Target, the UPF0311 protein KDC57_01875 from Bacteroidota: MTVPESPGLEFTCALKVDLQAAYVVGSTPHGLRRIIPITGGTVEGPSIRGVILPGGADWQIIRPDGVAELEAHYQFKTNDGVIIYIKNTGLRVASPEVAERIGRGEHVPPEDYYFRATPKFEAPPGDYAWMNDAIFICTAIKNPDHVLVHVWKVL
Starting binder, an 89-residue minibinder: MTEEEIKQLESILQARLYGEKAEYEYAESYLRSKLRKARKAYKKSKDPEEKAALRKLMIRIRRGIRNARRLKRQVEREIRKLEALMRKR

Folding the sequences together gives this model.
Amino acid sequence: MTVPESPGLEFTCALKVDLQAAYVVGSTPHGLRRIIPITGGTVEGPSIRGVILPGGADWQIIRPDGVAELEAHYQFKTNDGVIIYIKNTGLRVASPEVAERIGRGEHVPPEDYYFRATPKFEAPPGDYAWMNDAIFICTAIKNPDHVLVHVWKVL
Amino acid sequence: MTEEEIKQLESILQARLYGEKAEYEYAESYLRSKLRKARKAYKKSKDPEEKAALRKLMIRIRRGIRNARRLKRQVEREIRKLEALMRKR
């Protein structure tokens, strides 16, 4: 085989990421800064289950063209007590009208925008160490008070 | 179908089922929050018409909670069935 195949994807977990209303910094030299606290949620998957802990946030920039650049840092605790860190960076791309509706807190059908990211996990040695050793991508659905994130391992 | 294609379809179905489970859990939690709010309003109200309306609302909310739990249990059963099949191979 001399032609490379596209990599496969394997479902890892669904994250339900509970959000608080944004702290809006406003326009800065880097763009429109918003800080969206993460207050809790769940992690559900065949090999990992847990609860999302408060204390994280998305340090989001809205670009002048309306694209949201996400940078979320947060943590979850597995059902058996292990703490795992997530850094998730990505993009939400939408028409100006759709972006405005999302910004107002309206539900928008997920097919009306592009929301993709690349989560990185840090797990301690043990049953979840496999999370340190793979590249992950995700799709996301923005709801008014949470984001539903499907995490896929790149094979 | 190849083994690899079967595994990919199983993974896609897992993703859908776990996503549905999360949304039914959200729906249940949201409705419980609304029920607590309605209960508080009912206890505070001195207006018989308002109390009657709140009682009807609480009945509808309780019905919604039961439905969300039933749907979640359905999805959990499907997850167990799928994962049992995946282990068999």

The binder met the target through its first helix. On the target's side, the site was mostly strand: Leu9, Glu10, Phe11, Ala14, Leu15 and Lys16 along one stretch, Thr42 and Glu44 on another, and His150 and Trp152 near the end of the chain. Gly45 and Pro46 sat in a loop beside them. The surface therefore offered greasy and aromatic patches next to charged groups.

In the starting model, binder Tyr18 lay against target Phe11, Glu44, Gly45 and Pro46 and hydrogen-bonded to Arg49. Binder Ala15 sat on Phe11 and Trp152, while its backbone hydrogen-bonded to His150. Binder Lys21 formed a salt bridge with Glu44, and the side chains of binder Gln8 and Ser11 reached the backbone of Leu9 and Phe11. Further along, binder Tyr26 covered Lys16, Asp145 and His146. One feature looked awkward: binder Glu25 lay close to target Glu44, a like charge.

Structures and binding effects alike were computed, not measured; however plausible, they are only predictions. Each step below was compared with the baseline, meaning the best design up to that point.

Step 1: A15G and Y26F

Two substitutions in helix 1 were made together, A15G and Y26F. The double variant was predicted to bind much more weakly, so the baseline stayed as it was. Ala15 had touched target Phe11 and Trp152, and Tyr26 had rested on Lys16, Asp145 and His146 with a hydrogen bond to Asp145. The variant had no reliably modelled placement on the target, so its new contacts cannot be read. Phenylalanine has no hydroxyl with which to keep the bond to Asp145, and glycine has no side chain at all; those losses may have contributed, but the pair cannot be separated.

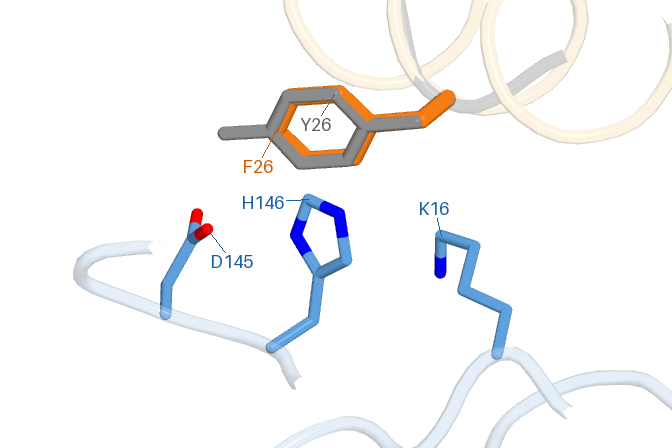
Close-up of Y26F laid onto the earlier design's pose, with the old side chain in gray, the new one in orange and target residues Lys16, Asp145 and His146 in blue. Here and below, any dashes link polar atoms that lie close in one sampled model; only those that persist from model to model count as bonds in the text.

Step 2: I12Q and Y26S

Here Ile12 became glutamine and Tyr26 became serine. Together they were predicted to bind more tightly, and both were carried into the baseline. At position 12 the contact with target Trp152 survived the change from a greasy side chain to a polar one. At position 26 the small serine kept only Lys16, giving up Asp145 and His146 along with the hydrogen bond. On contacts alone this looks like a loss, so they do not explain the gain, nor do they show which substitution produced it.

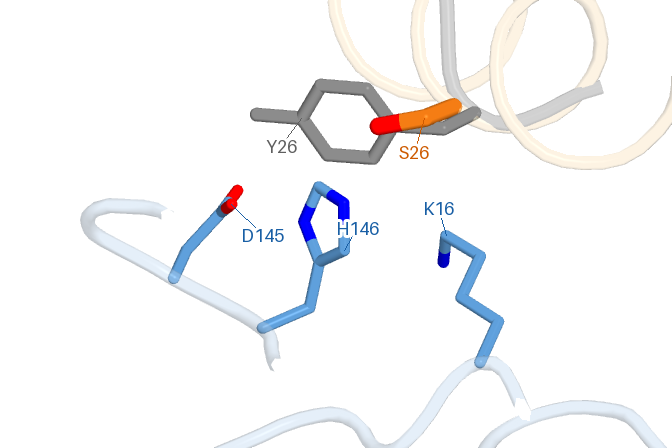
Close-up of Y26S, with target residues Lys16, Asp145 and His146.

Step 3: Q8F and S26Y

Q8F was paired with S26Y, which put the original tyrosine back at position 26. The prediction was much weaker binding, and the baseline was kept. Tyr26 did recover its contacts with target Lys16, Asp145 and His146, including the hydrogen bond to Asp145. Near the start of the helix, however, Gln8 had used its side chain to hydrogen-bond to the backbone of Leu9, and Phe8 merely grazed that residue. A likely factor is that phenylalanine's side chain cannot form such a bond, though the return of tyrosine may also have counted against the design.

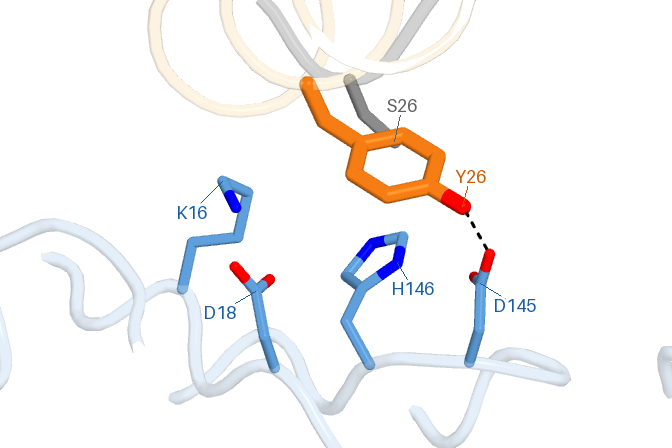
Close-up of S26Y, with target residues Lys16, Asp18, Asp145 and His146.

Step 4: Y18S and E25L

The substitutions were Y18S, in the middle of the helix, and E25L, two turns further on. This variant was predicted to bind much more weakly and was not adopted. Tyr18 had covered target Phe11, Glu44, Gly45 and Pro46, while Glu25 had sat near Glu44 with the same charge. No trustworthy position on the target came out of the modelling. Serine is far too small to cover what a tyrosine covers, which probably hurt; whether leucine at 25 helped or harmed is hidden by its partner.

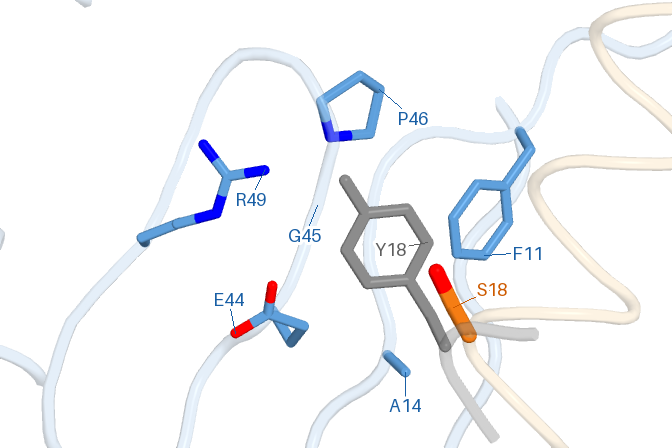
Close-up of Y18S, with target residues Phe11, Ala14, Glu44, Gly45, Pro46 and Arg49.

Step 5: A15Y and E83I

A15Y placed a large aromatic ring in helix 1, and E83I changed a residue in helix 2. Much weaker binding was predicted for the pair, leaving the baseline untouched. Ala15 was in close contact with target Phe11 and Trp152, whereas Glu83 only brushed Pro46. The model did not settle on a dependable arrangement for the variant. Since position 15 was already against the target, the bulk of tyrosine may have been hard to fit there.

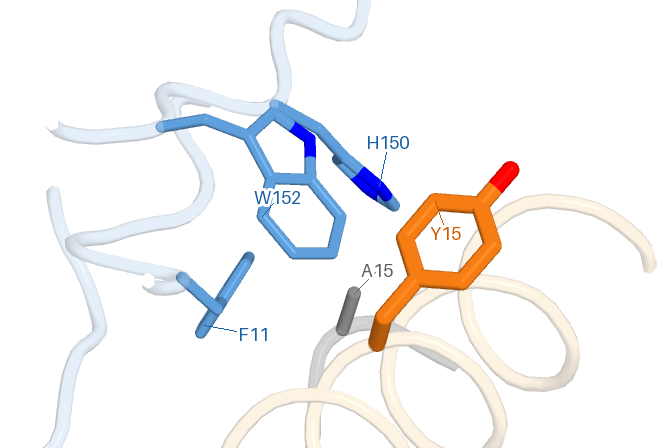
Close-up of A15Y, with target residues Phe11, His150 and Trp152.

Step 6: A15S and S26Y

Next, A15S was combined with S26Y. The outcome was again a prediction of much weaker binding, and neither substitution was kept. Ser15 held on to target Phe11 and Trp152 and still hydrogen-bonded to His150, while Tyr26 regained Lys16, Asp145 and His146. The one listed loss was the contact between binder Gln12 and Trp152. That seems small beside the size of the drop, so the contacts leave it largely unexplained.

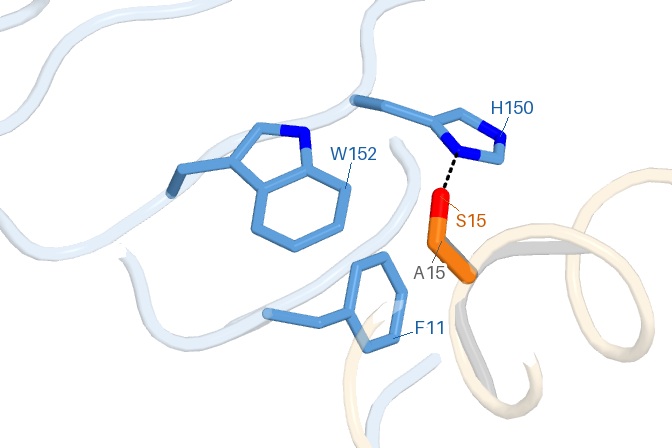
Close-up of A15S, with target residues Phe11, His150 and Trp152.

Step 7: Q12E and A15G

Q12E added a negative charge, and A15G removed the side chain one turn along. Together they were predicted to bind much more weakly, so the baseline did not change. Glu12 still lay against target Trp152. Gly15, by contrast, had only marginal contact with Phe11 and His150 and none listed with Trp152, where Ala15 had touched both aromatic residues and bonded to His150 through its backbone. A new contact between binder Gln14 and Pro46 did not make up for this. The missing methyl group is a plausible cause, although Q12E could have contributed.

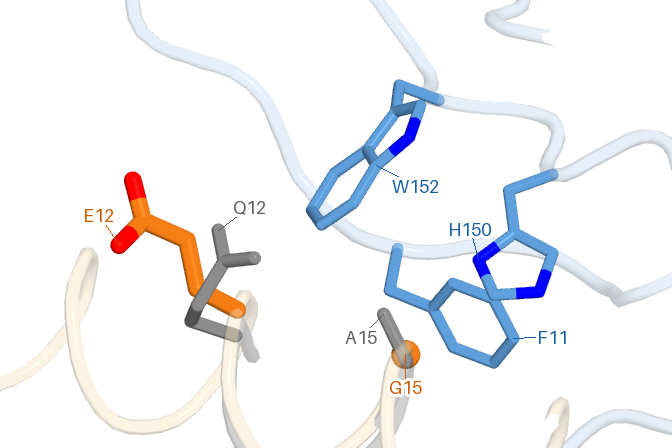
Close-up of A15G and Q12E, with target residues Phe11, His150 and Trp152.

Step 8: Q8R and E23A

In this step Gln8 became arginine and Glu23 became alanine. The variant was predicted to bind much more weakly and was set aside. Gln8's side-chain bond to the backbone of target Leu9 disappeared, and Arg8 found no lasting partner. Ala23 also lost the slight touch that Glu23 had made on Leu148. Elsewhere, the backbone bond from binder Ala15 to His150 was lost, while Gln14 gained Pro46. Losing two hydrogen bonds probably mattered more than losing a glancing contact at position 23.

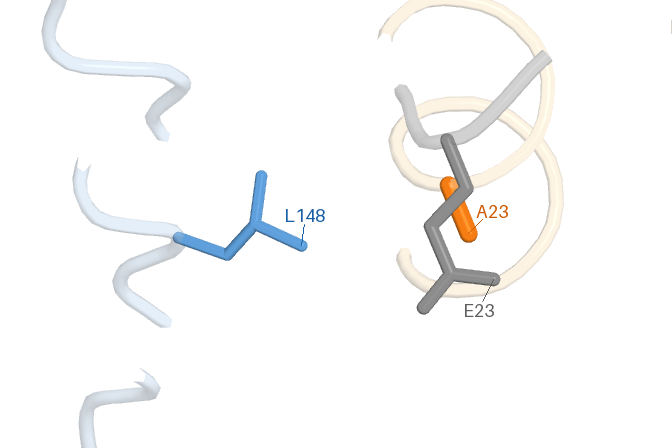
Close-up of E23A, with target residue Leu148.

Step 9: G19A and E25Q

G19A added a methyl group, and E25Q removed a negative charge. Despite some attractive new contacts, the prediction was much weaker binding, and the baseline stood. Gln25 turned the like-charge approach to target Glu44 into a hydrogen bond, Ser26 gained one to His146, and Gln14 reached Pro46. Ala19 now pressed against His150, where Gly19 had only skimmed it and Leu148. At the same time, the backbone bond from Ala15 to His150 was lost. The added methyl may have crowded that spot, but this is a tentative reading.

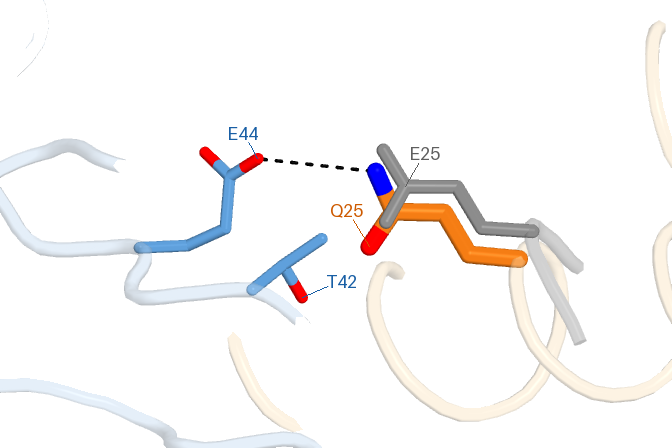
Close-up of E25Q, with target residues Thr42 and Glu44.

Step 10: Y18R and K21Q

Both substitutions faced the region around target Glu44: Y18R and K21Q. Much weaker binding was predicted, and the baseline was retained. Tyr18 had spread over Phe11, Glu44, Gly45 and Pro46, and Lys21 had held a salt bridge to Glu44. The variant gave no pose firm enough to interpret. Glutamine is uncharged and cannot keep a salt bridge, while arginine lacks tyrosine's aromatic ring, so either change could have been costly.

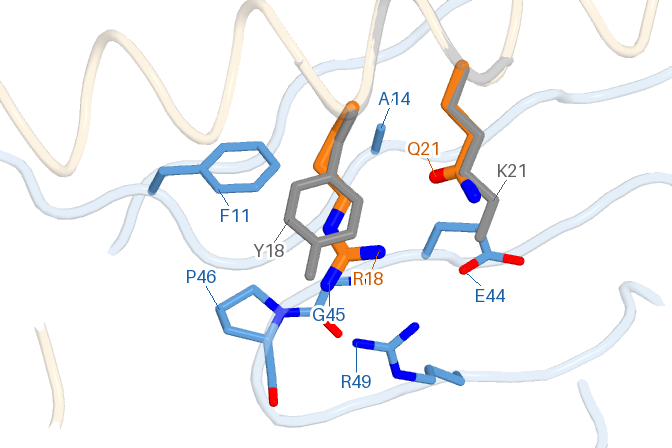
Close-up of Y18R and K21Q laid onto the earlier design's pose, with target residues Phe11, Ala14, Glu44, Gly45, Pro46 and Arg49.

Step 11: Y18D and E83R

Y18D was tried with E83R in helix 2. The pair was predicted to bind much more weakly, and neither entered the baseline. Glu83 had been at the fringe, with slight contact to target Pro46, whereas Tyr18 was central. Once more the computed placement was too uncertain to describe. Aspartate would bring a negative charge towards Glu44 in place of an aromatic ring, a likely source of trouble.

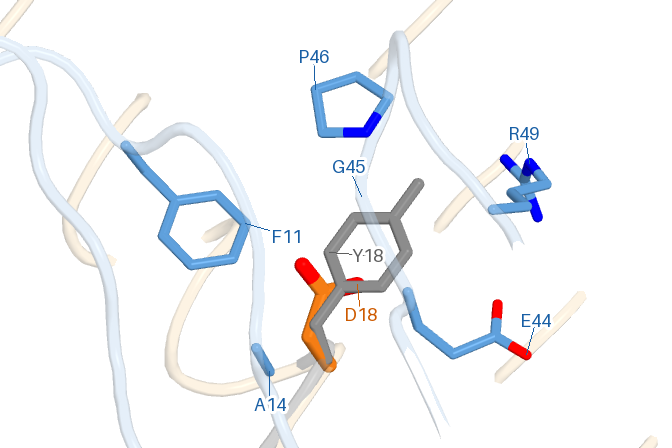
Close-up of Y18D laid onto the earlier design's pose, with target residues Phe11, Ala14, Glu44, Gly45, Pro46 and Arg49.

Step 12: A22I and Y30K

A22I enlarged a small greasy residue, and Y30K replaced an aromatic residue with a positive charge. Together they were predicted to bind more tightly, and both joined the baseline. Ala22 had scarcely met target Lys16 and Leu148; Ile22 rested on Ala14, Leu15, Lys16 and Glu44. Tyr30 had made no stable contact, while Lys30 formed a salt bridge with Asp145. Greater greasy contact and a pairing of opposite charges both fit the gain, but their shares cannot be told apart.

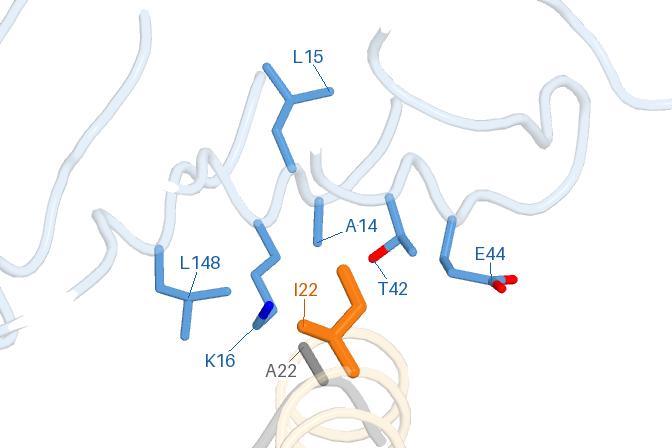
Close-up of A22I, with target residues Ala14, Leu15, Lys16, Thr42, Glu44 and Leu148.

Step 13: Q14W and Y18D

Q14W introduced a large aromatic side chain one turn before Y18D. This combination was predicted to bind much more weakly than the new baseline, which was left unchanged. Gln14 had sat on target Phe11, and Tyr18 on Phe11, Glu44, Gly45 and Pro46. No dependable pose emerged, so whether Trp14 found any partner is unknown. The tryptophan evidently did not rescue the pair, and the loss of Tyr18's ring beside Phe11 remains a reasonable suspect.

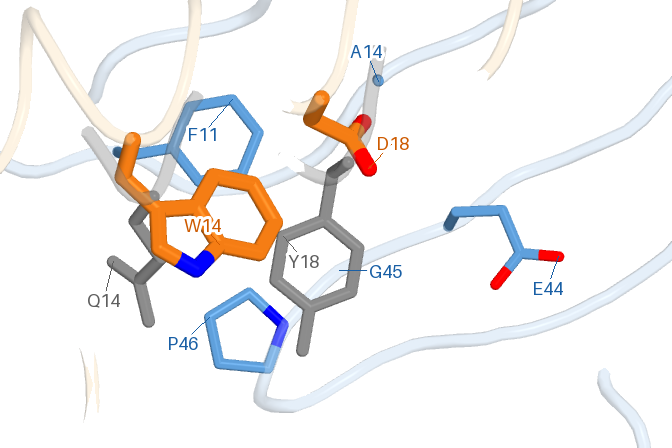
Close-up of Y18D and Q14W, with target residues Phe11, Ala14, Glu44, Gly45 and Pro46.

Step 14: Q14R and Y18D

The same Y18D was then paired with Q14R. Binding was again predicted to be much weaker, and the baseline held. The contacts at stake were those of the previous step: Gln14 on target Phe11, and Tyr18 across Phe11, Glu44, Gly45 and Pro46. The model was again unsure where the variant sat. A positive charge at 14 did not offset the other change, which is consistent with aspartate being a poor replacement for Tyr18.

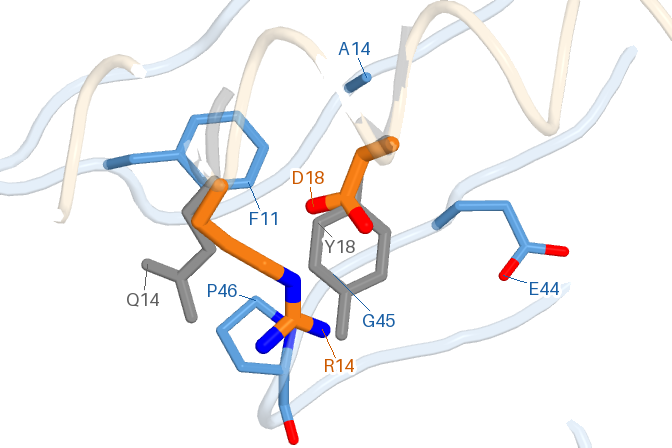
Close-up of Y18D and Q14R laid onto the earlier design's pose, with target residues Phe11, Ala14, Glu44, Gly45 and Pro46.

Step 15: A15S and E25I

A15S returned, this time with E25I. The pair was predicted to bind more tightly, and both substitutions were carried forward. Ser15 kept target Phe11 and Trp152 and hydrogen-bonded to His150. Ile25 replaced a glutamate that had sat near Glu44, and it lay against Thr42 and Glu44. Two contacts went missing: the hydrogen bond from binder Glu23 to His146 and the salt bridge from Lys30 to Asp145. Relief of the repulsion between the two glutamates is a likely contributor, though the share due to Ser15 is unknown.

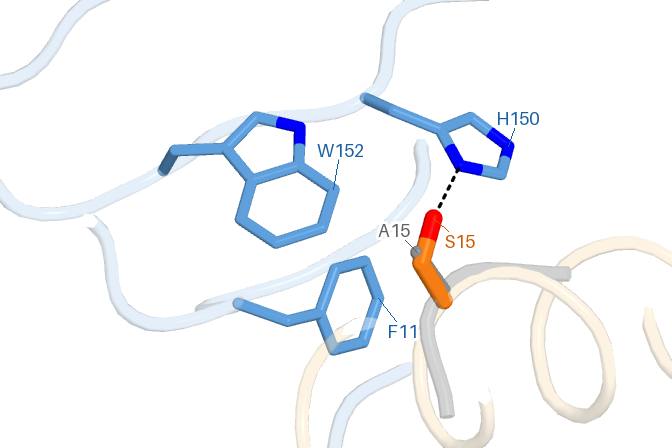
Close-up of A15S, with target residues Phe11, His150 and Trp152.

Step 16: Q12M and S15K

Q12M and S15K were made together. The result was predicted to bind much more weakly, and the baseline remained. Gln12 had only lightly touched target Trp152, and Met12 had no lasting contact. Lys15 still lay along Phe11, His150 and Trp152, but Ser15's hydrogen bond to His150 was gone. A long, charged side chain may suit this aromatic spot poorly, even when it makes contact.

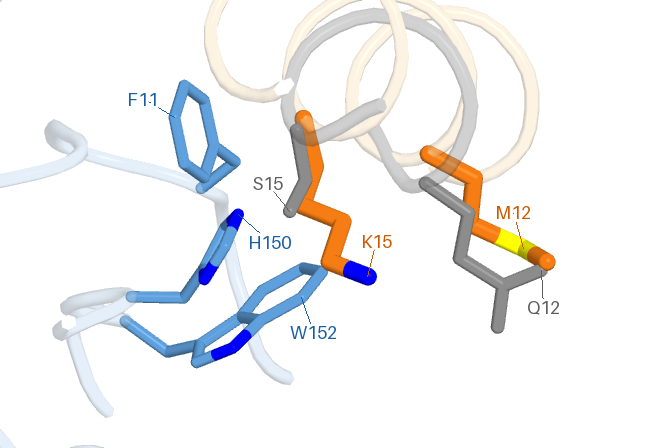
Close-up of S15K and Q12M, with target residues Phe11, His150 and Trp152.

Step 17: G19Q and I22N

G19Q put a longer polar side chain in place of glycine, and I22N exchanged a greasy residue for a polar one. Much weaker binding was predicted, and neither substitution was kept. Ile22 had been well seated on target Ala14, Leu15, Lys16 and Glu44; Asn22 touched its surroundings only faintly. Gln19 had no more than a slight contact with His150. The whole pose shifted, and Ile25 lost Thr42 while Ser26 lost Lys16. Swapping a greasy side chain for a polar one probably weakened this patch, although G19Q may have helped to move the helix.

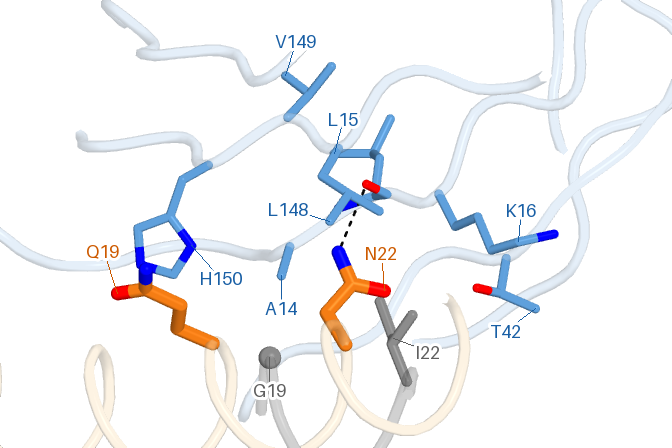
Close-up of I22N and G19Q, with target residues Ala14, Leu15, Lys16, Thr42, Leu148, Val149 and His150.

The best design overall

The best design was the baseline set at step 15. It carried I12Q, A15S, A22I, E25I, Y26S and Y30K, and was predicted to bind far more tightly than the starting binder, with a confidently modelled interface.

Final binder: MTEEEIKQLESQLQSRLYGEKIEYISAESKLRSKLRKARKAYKKSKDPEEKAALRKLMIRIRRGIRNARRLKRQVEREIRKLEALMRKR

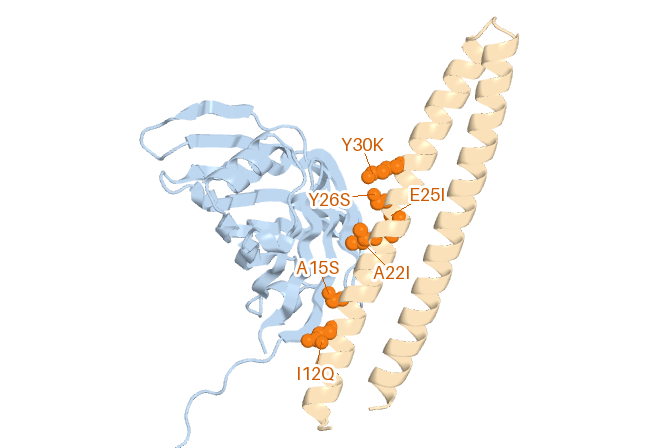
The whole final complex, with the target in pale blue, the binder in pale orange and the side chains that differ from the start as orange spheres.

What this target wants from a binder

The predictions favor a single helix that sets an aromatic residue, small residues and greasy ones against the target's strands, with a positive charge for Glu44. Position 18 is the clearest case. Tyrosine there covers Phe11, Glu44, Gly45 and Pro46, and serine, arginine and aspartate all came out much weaker. Each was tested with a partner, but the partners varied and the result did not.

Position 15 wants something small that still has a side chain. Alanine and serine both served in baselines against Phe11 and Trp152, whereas glycine, tyrosine and lysine appeared only in much weaker pairs. Serine itself failed in one pair and succeeded in another, so its advantage over alanine is unproven.

Positions 22 and 25 favor isoleucine, which reaches Ala14, Leu15 and Lys16 from the first and Thr42 from the second, with Glu44 near both. Asparagine at 22 did poorly, and a glutamate at 25 places like charges together. Leucine and glutamine at 25 were tried only in much weaker pairs, so they are not settled. Lysine at 21 suits Glu44 through its salt bridge, and its one replacement, glutamine, came alongside the loss of Tyr18.

Serine at 26 is favored over tyrosine, even though tyrosine makes more contacts, which is a caution against counting contacts. Glycine at 19 is best left alone, as both alternatives belonged to much weaker variants. Gln8 also seems worth keeping in the designs tested, since phenylalanine and arginine each lost its bond to Leu9. The salt bridge from Lys30 to Asp145 looks dispensable, because it vanished in the step that produced the best design.